The target is a sensor histidine kinase from Duncaniella, possibly just one domain of it. The site is a helical surface that mixes nonpolar side chains with charged and polar ones.

Target sequence: MLLPPRFNGLSLTQFIAAYAQKSEGFVSYQPSAGAIDIDPEKSINLYRIIQEWTGNLRHHSTATCATVSLAESEGEITLDITDNGAPFDPSAVTSGGLGLENLNRRVKALQGTLNFFEKNGTNHISVKFFK

The starting design, an 81-residue minibinder, faces the site with its first and third helices: SEEEAEAAENSRQFDIAEELQDRIFDPVDNAKPGDEEGIKSLKELIAALAALRGKAKDQIMKNIASLIIQYAQIQVRKLEQ

Predicted structure:
């Protein structure tokens, strides 16, 4: 018998929301319109990206808030994390600064892509991967 | 007060759940195939988290625990191969 195709969509949303709630205003979570139903391994790697990056922002940057957004389109998941800190140097992030080693490892485990950019004075990371 | 005692116990249970989560995530992130002692420890942590889930009344905590357990069980299977 095959396992049900729907795993953990509600559980992942609840996990991220609980993390954001415990951050006491530092992390704001904007979930997708529907549950994002991905397997447990990808779910936890995604959660750990959120946890580790926003922790880095809180403890090692000038940011006073970060926003976590999830979206799905045509089977592709997009995670965006923004912060209001001072602009960071994308080359320092890509060269292993700011905890990049763990971030790259998890993005690779998702078989995804990672982009860093600044837009309208806001720092962004964007992680994209297929379900 | 009775309300203060319940809030303290809920906070204590939540702290235990967070400790179990950290002890699961850190070993899995660093575990290597063939580490029999590490695999045994991870199985014991999974069992502890399952027991906490069984006692918990908060459905959100139960759902989160279930996701973490599923993840950890997959990692154990990989490590045993």
């Amino acid at each position: 018998m095959l396992l049900p195709p729907r795993f953990n969509g509600l559980s992942l949303t609840q996990f991220i929301a609980a993390y954001a709630q415990k951050s006491e205003g530092f992390v704001s979570y904007q979930p997708s319109a529907g549950a994002i139903d991905i397997d447990p391994e990808k779910s936890i790697n995604l959660y750990r990206i959120i946890q580790e990056w926003t922790g880095n922002l809180r403890h090692h940057s000038t940011a006073t808030c970060a926003t976590v957004s999830l979206a799905e389109s045509e089977g592709e998941i997009t995670l965006d994390i923004t912060d209001n800190g001072a602009p960071f140097d994308p080359s320092a992030v890509t060269s292993g600064g700011l905890g990049l080693e763990n971030l790259n490892r998890r993005v690779k485990a998702l078989q995804g892509t990672l982009n860093f950019f600044e837009k309208n004075g806001t720092n962004h990371i964007s992680v994209k991967f297929f379900k | 007060s009775e309300e203060e005692a319940e809030a303290a116990e809920n906070s204590r249970q939540f702290d235990i759940a967070e400790e179990l989560q950290d002890r699961i995530f850190d070993p899995v992130d660093n575990a290597k195939p063939g580490d029999e002692e590490g695999i045994k420890s991870l199985k014991e942590l999974i069992a502890a988290l399952a027991a906490l889930r069984g006692k918990a009344k908060d459905q959100i905590m139960k759902n989160i625990a279930s996701l973490i357990i599923q993840y950890a069980q997959i990692q154990v299977r990989k490590l045993e191969q």

All structures and effects on binding here come from computational prediction, and none is measured.

Q: What does Y71H do in the binder's third helix?

A: It is predicted to impair binding severely. Binder Tyr71 rests against target Pro40, Glu41 and Ile44, and with histidine the complex cannot be modelled with confidence. The smaller, more polar ring probably covers this patch poorly.

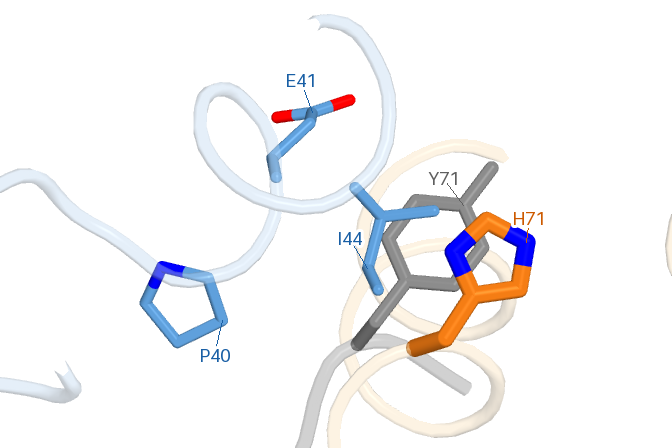
Y71H, overlaid on the earlier pose, with the old side chain gray, the new one orange, and target Pro40, Glu41 and Ile44 blue. Throughout, dashed lines are the polar contacts of just the one model drawn; the text goes by what most predictions agree on, which may be fewer bonds.

Q: How does I74N, a turn further along, fare?

A: Predicted binding is far worse. Binder Ile74 lies against target Pro40, and asparagine leaves no reliable pose. An amide is likely a poor partner for proline's nonpolar ring.

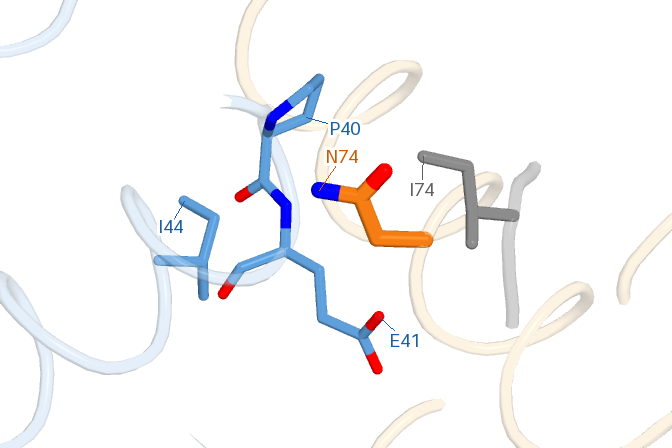
I74N, overlaid on the earlier pose, near target Pro40, Glu41 and Ile44.

Q: What follows from I60E + K78R?

A: The pair is predicted to impair binding greatly. Binder Ile60 touches target Gln14, while binder Lys78 forms a salt bridge with target Glu41. Arginine keeps the positive charge, making glutamate the likelier culprit, but the variant has no dependable pose and neither change is tested alone.

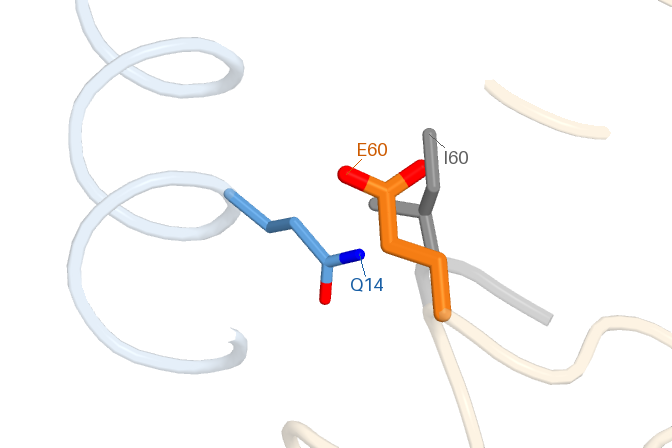
I60E beside target Gln14.

Q: What is the effect of N63G in the third helix?

A: A large loss of binding is predicted, and the binder's placement becomes uncertain. Binder Asn63 nestles against target Ser11, with a backbone hydrogen bond to it, and also hydrogen-bonds to target Gln14. Glycine removes the side chain and may loosen the helix as well.

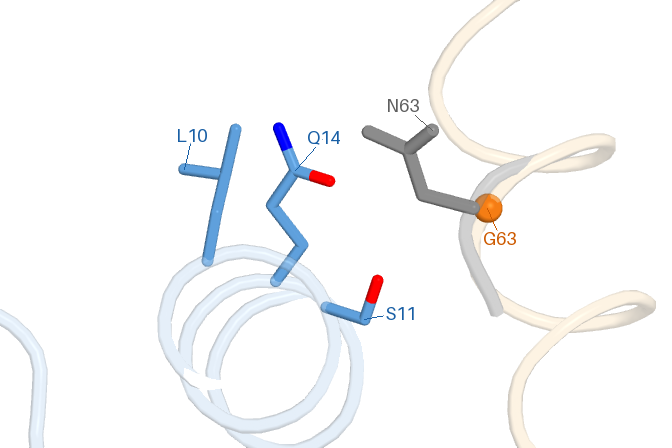
N63G, overlaid on the earlier pose, near target Leu10, Ser11 and Gln14.

Q: What does N10D do in the first helix?

A: It is predicted to improve binding, and the variant becomes the working design. Neither asparagine nor aspartate here touches the target consistently. Elsewhere, binder Glu18 settles against target Lys22 and binder Gln21 eases off target Phe15, but these shifts do not clearly explain the gain.

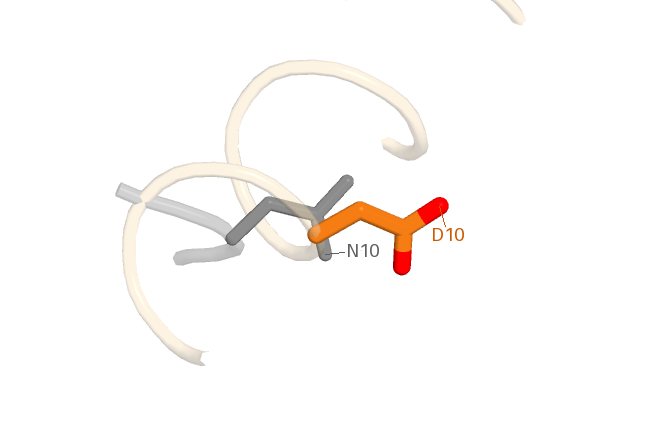
N10D, with no target residue close enough to be drawn.

Q: With Asp10 in place, how does Y71F + Q75M fare?

A: This step is predicted to impair binding heavily, and it yields no trustworthy pose. Phenylalanine keeps the ring of binder Tyr71 but drops its hydroxyl, while methionine cannot reproduce the hydrogen bond from binder Gln75 to target Glu41. Either loss of polarity could matter.

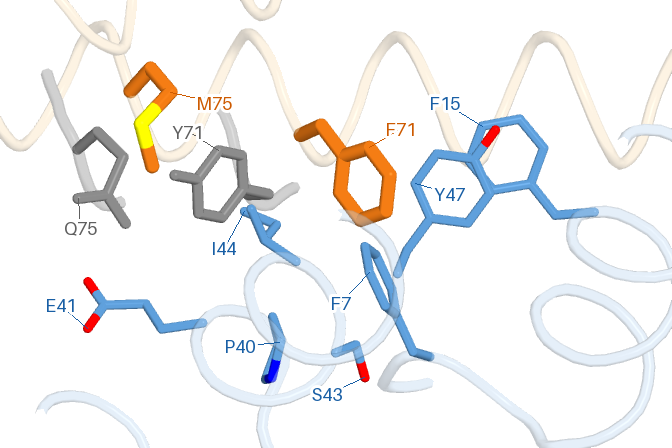
Y71F + Q75M with target Phe7, Phe15, Pro40, Glu41, Ser43, Ile44 and Tyr47.

Q: What comes of D15E + I74W?

A: Binding is expected to suffer badly, with no convincing complex. Glutamate lengthens binder Asp15, which forms a salt bridge with target Lys22, and tryptophan adds considerable bulk where binder Ile74 meets target Pro40. Crowding is plausible, though the two effects cannot be separated.

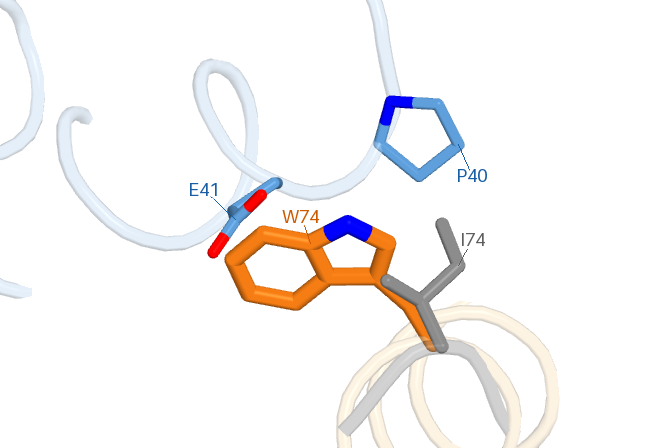
I74W, overlaid on the earlier pose, near target Pro40 and Glu41.

Q: What happens with F25Y + Y71K?

A: Together they are predicted to impair binding sharply, leaving the pose unresolved. Binder Phe25 sits among target Phe15, Ile44, Tyr47 and Arg48, where an added hydroxyl may be hard to accommodate. Lysine at binder position 71 could in principle pair with target Glu41, but offers no ring to cover target Ile44. Either change could be responsible.

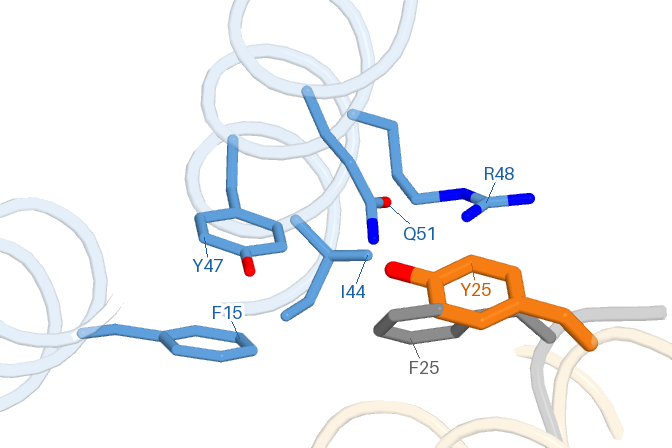
F25Y, overlaid on the earlier pose, among target Phe15, Ile44, Tyr47, Arg48 and Gln51.

Q: How does F25I + I68M turn out?

A: Predicted binding falls steeply, and no credible pose emerges. Binder Phe25 and Ile68 both contact target Phe15. Their replacements are still hydrophobic, which suggests that shape matters at one or both positions.

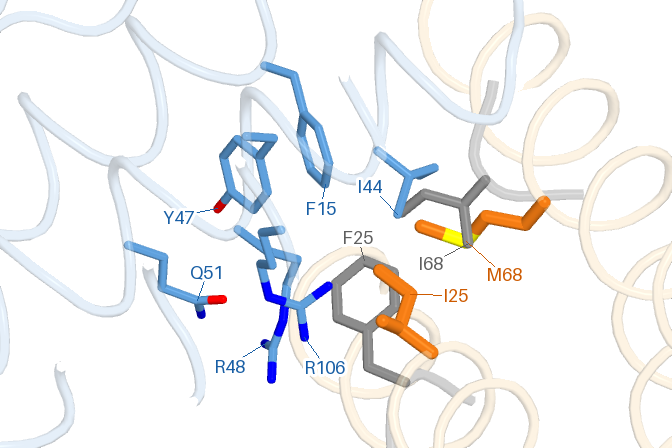
F25I + I68M with target Phe15, Ile44, Tyr47, Arg48, Gln51 and Arg106.

Q: What is the result of Q21K + I60L?

A: The combination is predicted to impair binding by a wide margin. Binder Gln21 only grazes target Phe15, whereas lysine lies against target Phe15 and Tyr47 but brings its positive charge near target Arg48. Binder Leu60 still touches target Gln14, although binder Asn63 loses its packing against target Ser11. Repulsion is a reasonable explanation, but the leucine may contribute.

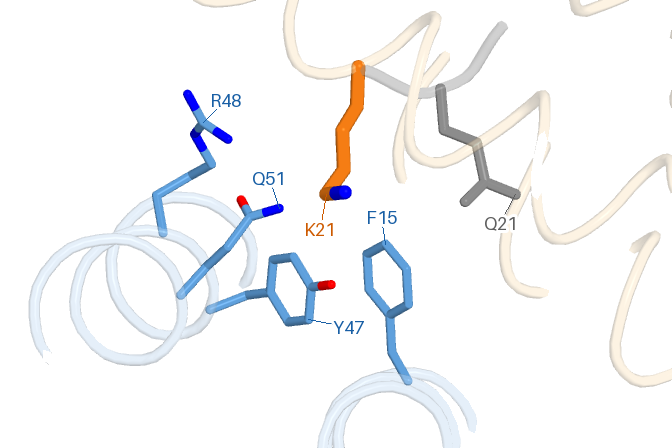
Q21K with target Phe15, Tyr47, Arg48 and Gln51.

Q: What does Q21L + Q75M do?

A: It is predicted to improve binding substantially, and both changes enter the working design. Binder Leu21 packs against target Phe15 and Tyr47, reaching the same rings as lysine without bringing a charge toward target Arg48. Binder Met75 trades a hydrogen bond to target Glu41 for packing against it.

The first helix also adjusts. Binder Phe14 gains contact with target Phe15 and Ala18, binder Ser11 hydrogen-bonds to target Lys22, and binder Phe25 loses contact with target Phe15 and Tyr47. Leucine's fit is an appealing explanation, but the credit belongs to the pair. Since Q75M is acceptable here, suspicion for the earlier Y71F + Q75M result shifts toward Y71F.

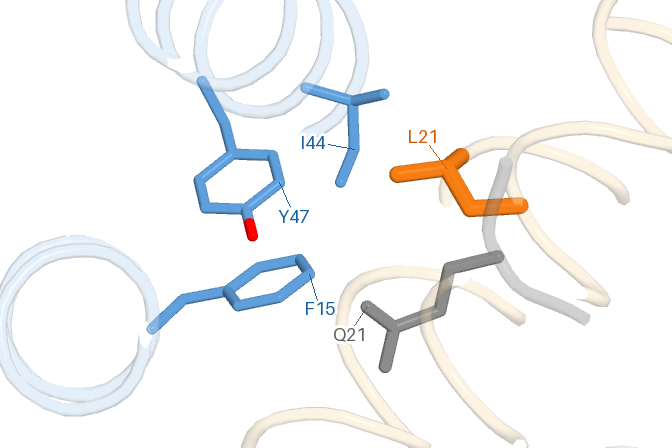
Q21L with target Phe15, Ile44 and Tyr47, the old binder overlaid on the new pose.

Q: On this working design, what is the effect of Y71I?

A: The change is predicted to impair binding drastically. Binder Tyr71 now lies against target Glu41 and Ile44, and isoleucine gives no reliable pose. Hydrophobicity alone seems unable to replace tyrosine's reach and shape.

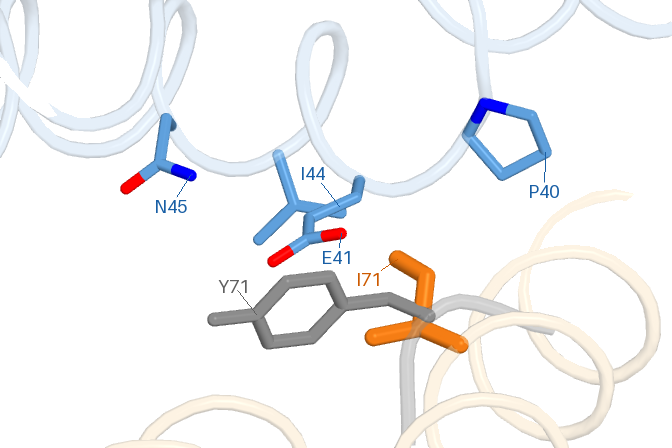
Y71I with target Pro40, Glu41, Ile44 and Asn45.

Q: How does E18W in the first helix fare?

A: Modelled binding is much worse. In the working design, binder Glu18 hydrogen-bonds to target Tyr47 and Gln51. Tryptophan instead lies against target Phe15, Ala18, Tyr19 and Lys22. Binder Phe25 regains target Phe15 and Tyr47, but binder Phe14 loses target Phe15 and Tyr19, and binder Ser11 loses its bond to target Lys22. The large ring apparently displaces useful neighbors while sacrificing glutamate's hydrogen bonds.

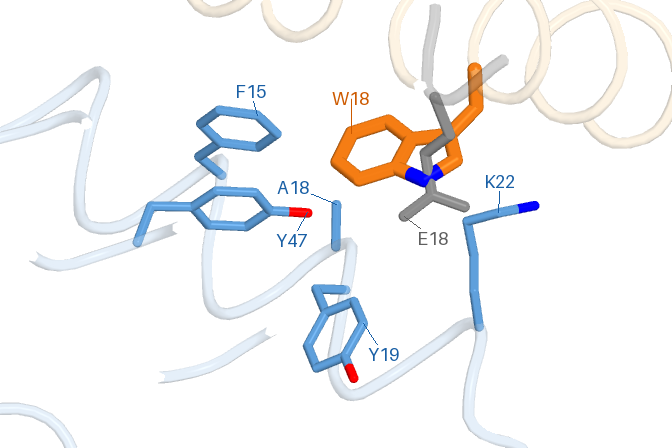
E18W with target Phe15, Ala18, Tyr19, Lys22 and Tyr47, the old binder overlaid on the new pose.

Q: What follows from E18Q + Y71Q?

A: These changes are predicted to impair binding strongly, with no well-defined pose. Glutamine keeps the size of binder Glu18 but removes its charge, perhaps weakening the bonds to target Tyr47 and Gln51. Yet losing the ring of binder Tyr71 could account for the result by itself.

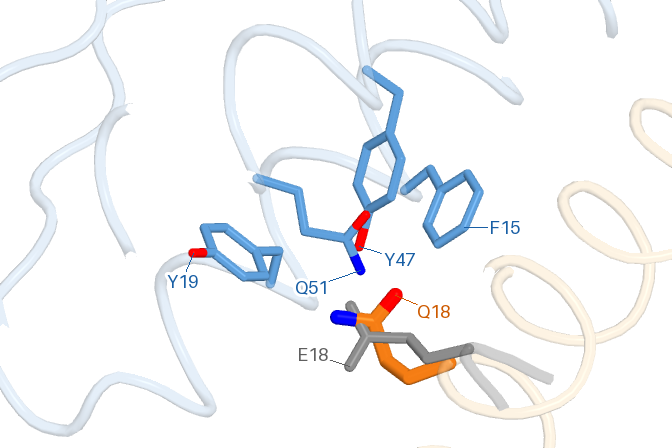
E18Q, overlaid on the earlier pose, near target Phe15, Tyr19, Tyr47 and Gln51.

Q: What does S11Q do in the first helix?

A: Predicted binding is essentially unchanged, and the working design keeps serine. Glutamine only brushes target Lys22, where binder Ser11 makes a hydrogen bond. Binder Glu18 gains a salt bridge to that lysine, which may compensate.

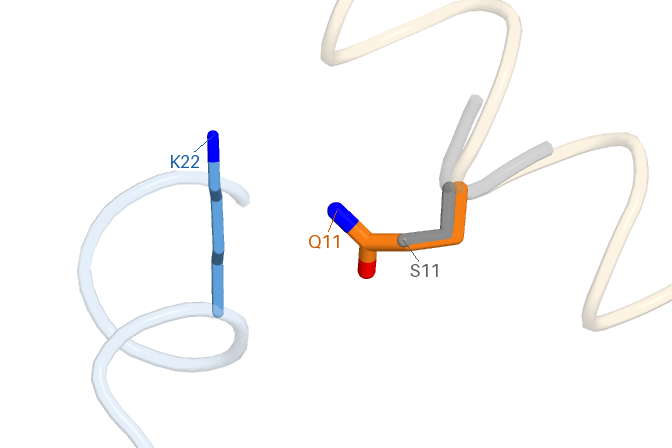
S11Q beside target Lys22.

Q: What does Y71H do now that Leu21 and Met75 are present?

A: Again it is predicted to impair binding severely. Exchanging binder Tyr71, against target Glu41 and Ile44, for histidine leaves the pose uncertain. The gains elsewhere do not seem to relax the preference for tyrosine.

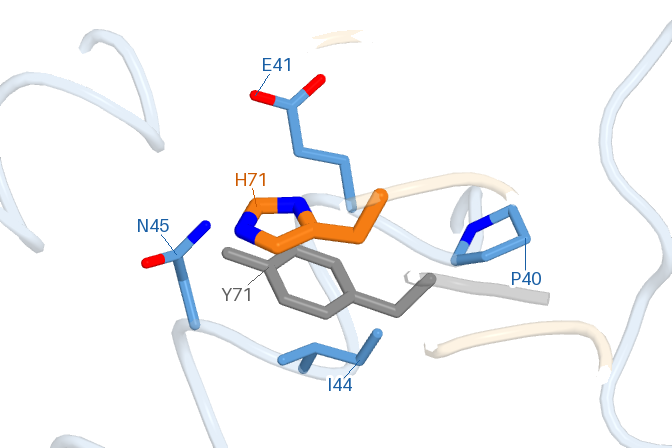
Y71H with target Pro40, Glu41, Ile44 and Asn45.

Q: What comes of S11E + L67T?

A: A major drop in binding is predicted. Binder Leu67 fits among target Ser11, Leu12, Pro40, Ser43 and Ile44, whereas the smaller threonine reaches only target Phe7 and Pro40. Binder Glu11 finds no lasting partner, and binder Phe14 loses target Tyr19 and Lys22. New salt bridges, from binder Glu18 to target Lys22 and binder Asp29 to target Arg48, do not make up the difference. Losing leucine's packing is the likelier cause, though it is not isolated.

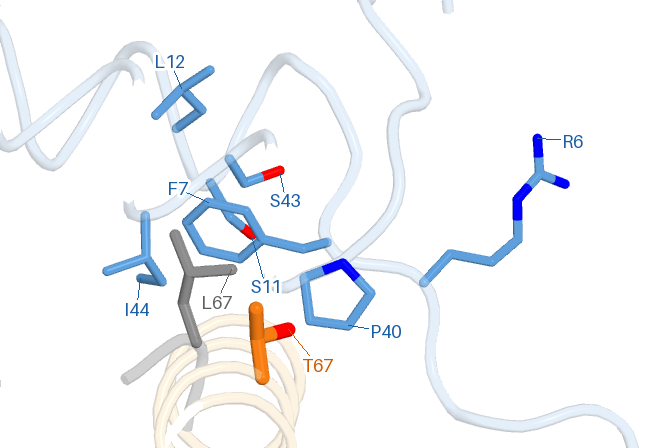
L67T with target Arg6, Phe7, Ser11, Leu12, Pro40, Ser43 and Ile44.

Q: What is the effect of D22E in the first helix?

A: It makes little difference to predicted binding and is not carried forward. Binder Asp22 forms a salt bridge with target Arg48, while glutamate merely skims target Gln51. Binder Asp29 picks up target Arg48 and releases target Arg105, and binder Phe25 loses target Arg106. The acidic residues seem able to exchange partners here.

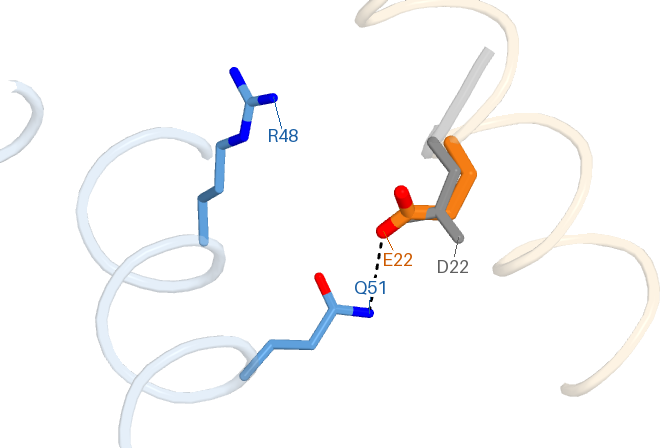
D22E with target Arg48 and Gln51.

Q: How does S11Q + F14Q turn out?

A: The pair is predicted to impair binding greatly. Binder Phe14 lies against target Phe15, Ala18, Tyr19 and Lys22, and binder Ser11 bonds to that lysine, but neither glutamine keeps a stable contact. Binder Glu18 also loses its bond to target Gln51. Because S11Q alone changes little, removing the aromatic ring is probably the main cause.

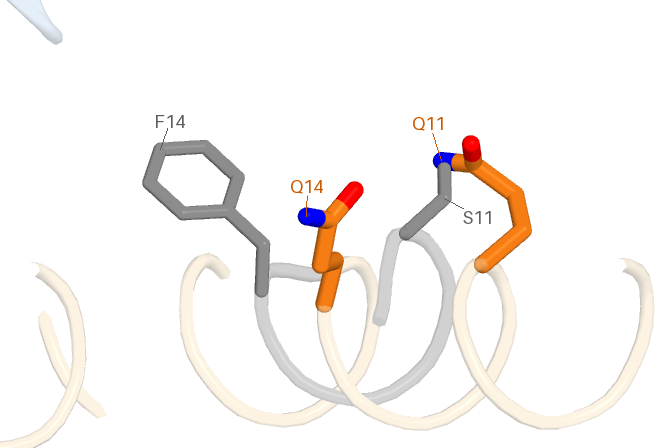
S11Q + F14Q, the old binder overlaid on the new pose, with no target residue close enough to be drawn.

The best design overall carries N10D + Q21L + Q75M: SEEEAEAAEDSRQFDIAEELLDRIFDPVDNAKPGDEEGIKSLKELIAALAALRGKAKDQIMKNIASLIIQYAQIMVRKLEQ

Its interface is modelled with confidence, and it is predicted to bind far better than the starting design.

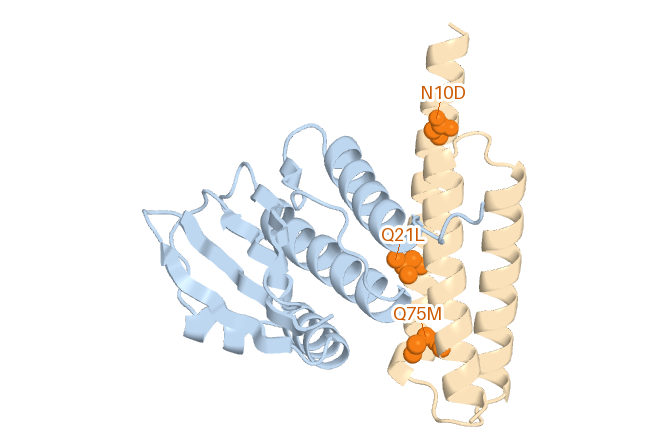
The final complex, with the target pale blue, the binder pale orange, and side chains that differ from the start as orange spheres.

For this target, the predictions favor well-fitted nonpolar side chains from both binder helices. In the first, binder Phe14 and Leu21 flank target Phe15, and binder Phe25 meets target Ile44, Arg48 and Arg106. In the third, binder Ile64 and Ile68 contact target Phe15, Leu67 sits between target Leu12 and Ile44, and Ile74 covers target Pro40. Binder Tyr71, against target Glu41 and Ile44, has the most consistent support, since every variant replacing it fares far worse. The evidence for binder Phe14, Leu21, Phe25, Leu67, Ile68 and Met75 comes from paired changes and is less direct.

Around this core, the predictions favor binder Asn63 bonding to target Gln14, binder Glu18 bonding to target Tyr47 and Gln51, and aspartate at binder position 10, for reasons that remain unclear. The best design also sets binder Asp15, Asp22 and Asp29 opposite target lysine and arginines, and binder Lys78 opposite target Glu41. Binder positions 11 and 22 tolerate glutamine and glutamate, respectively. The predictions argue against shrinking the core side chains or making them polar, adding tryptophan at binder position 18 or 74, and placing positive charge near target Arg48.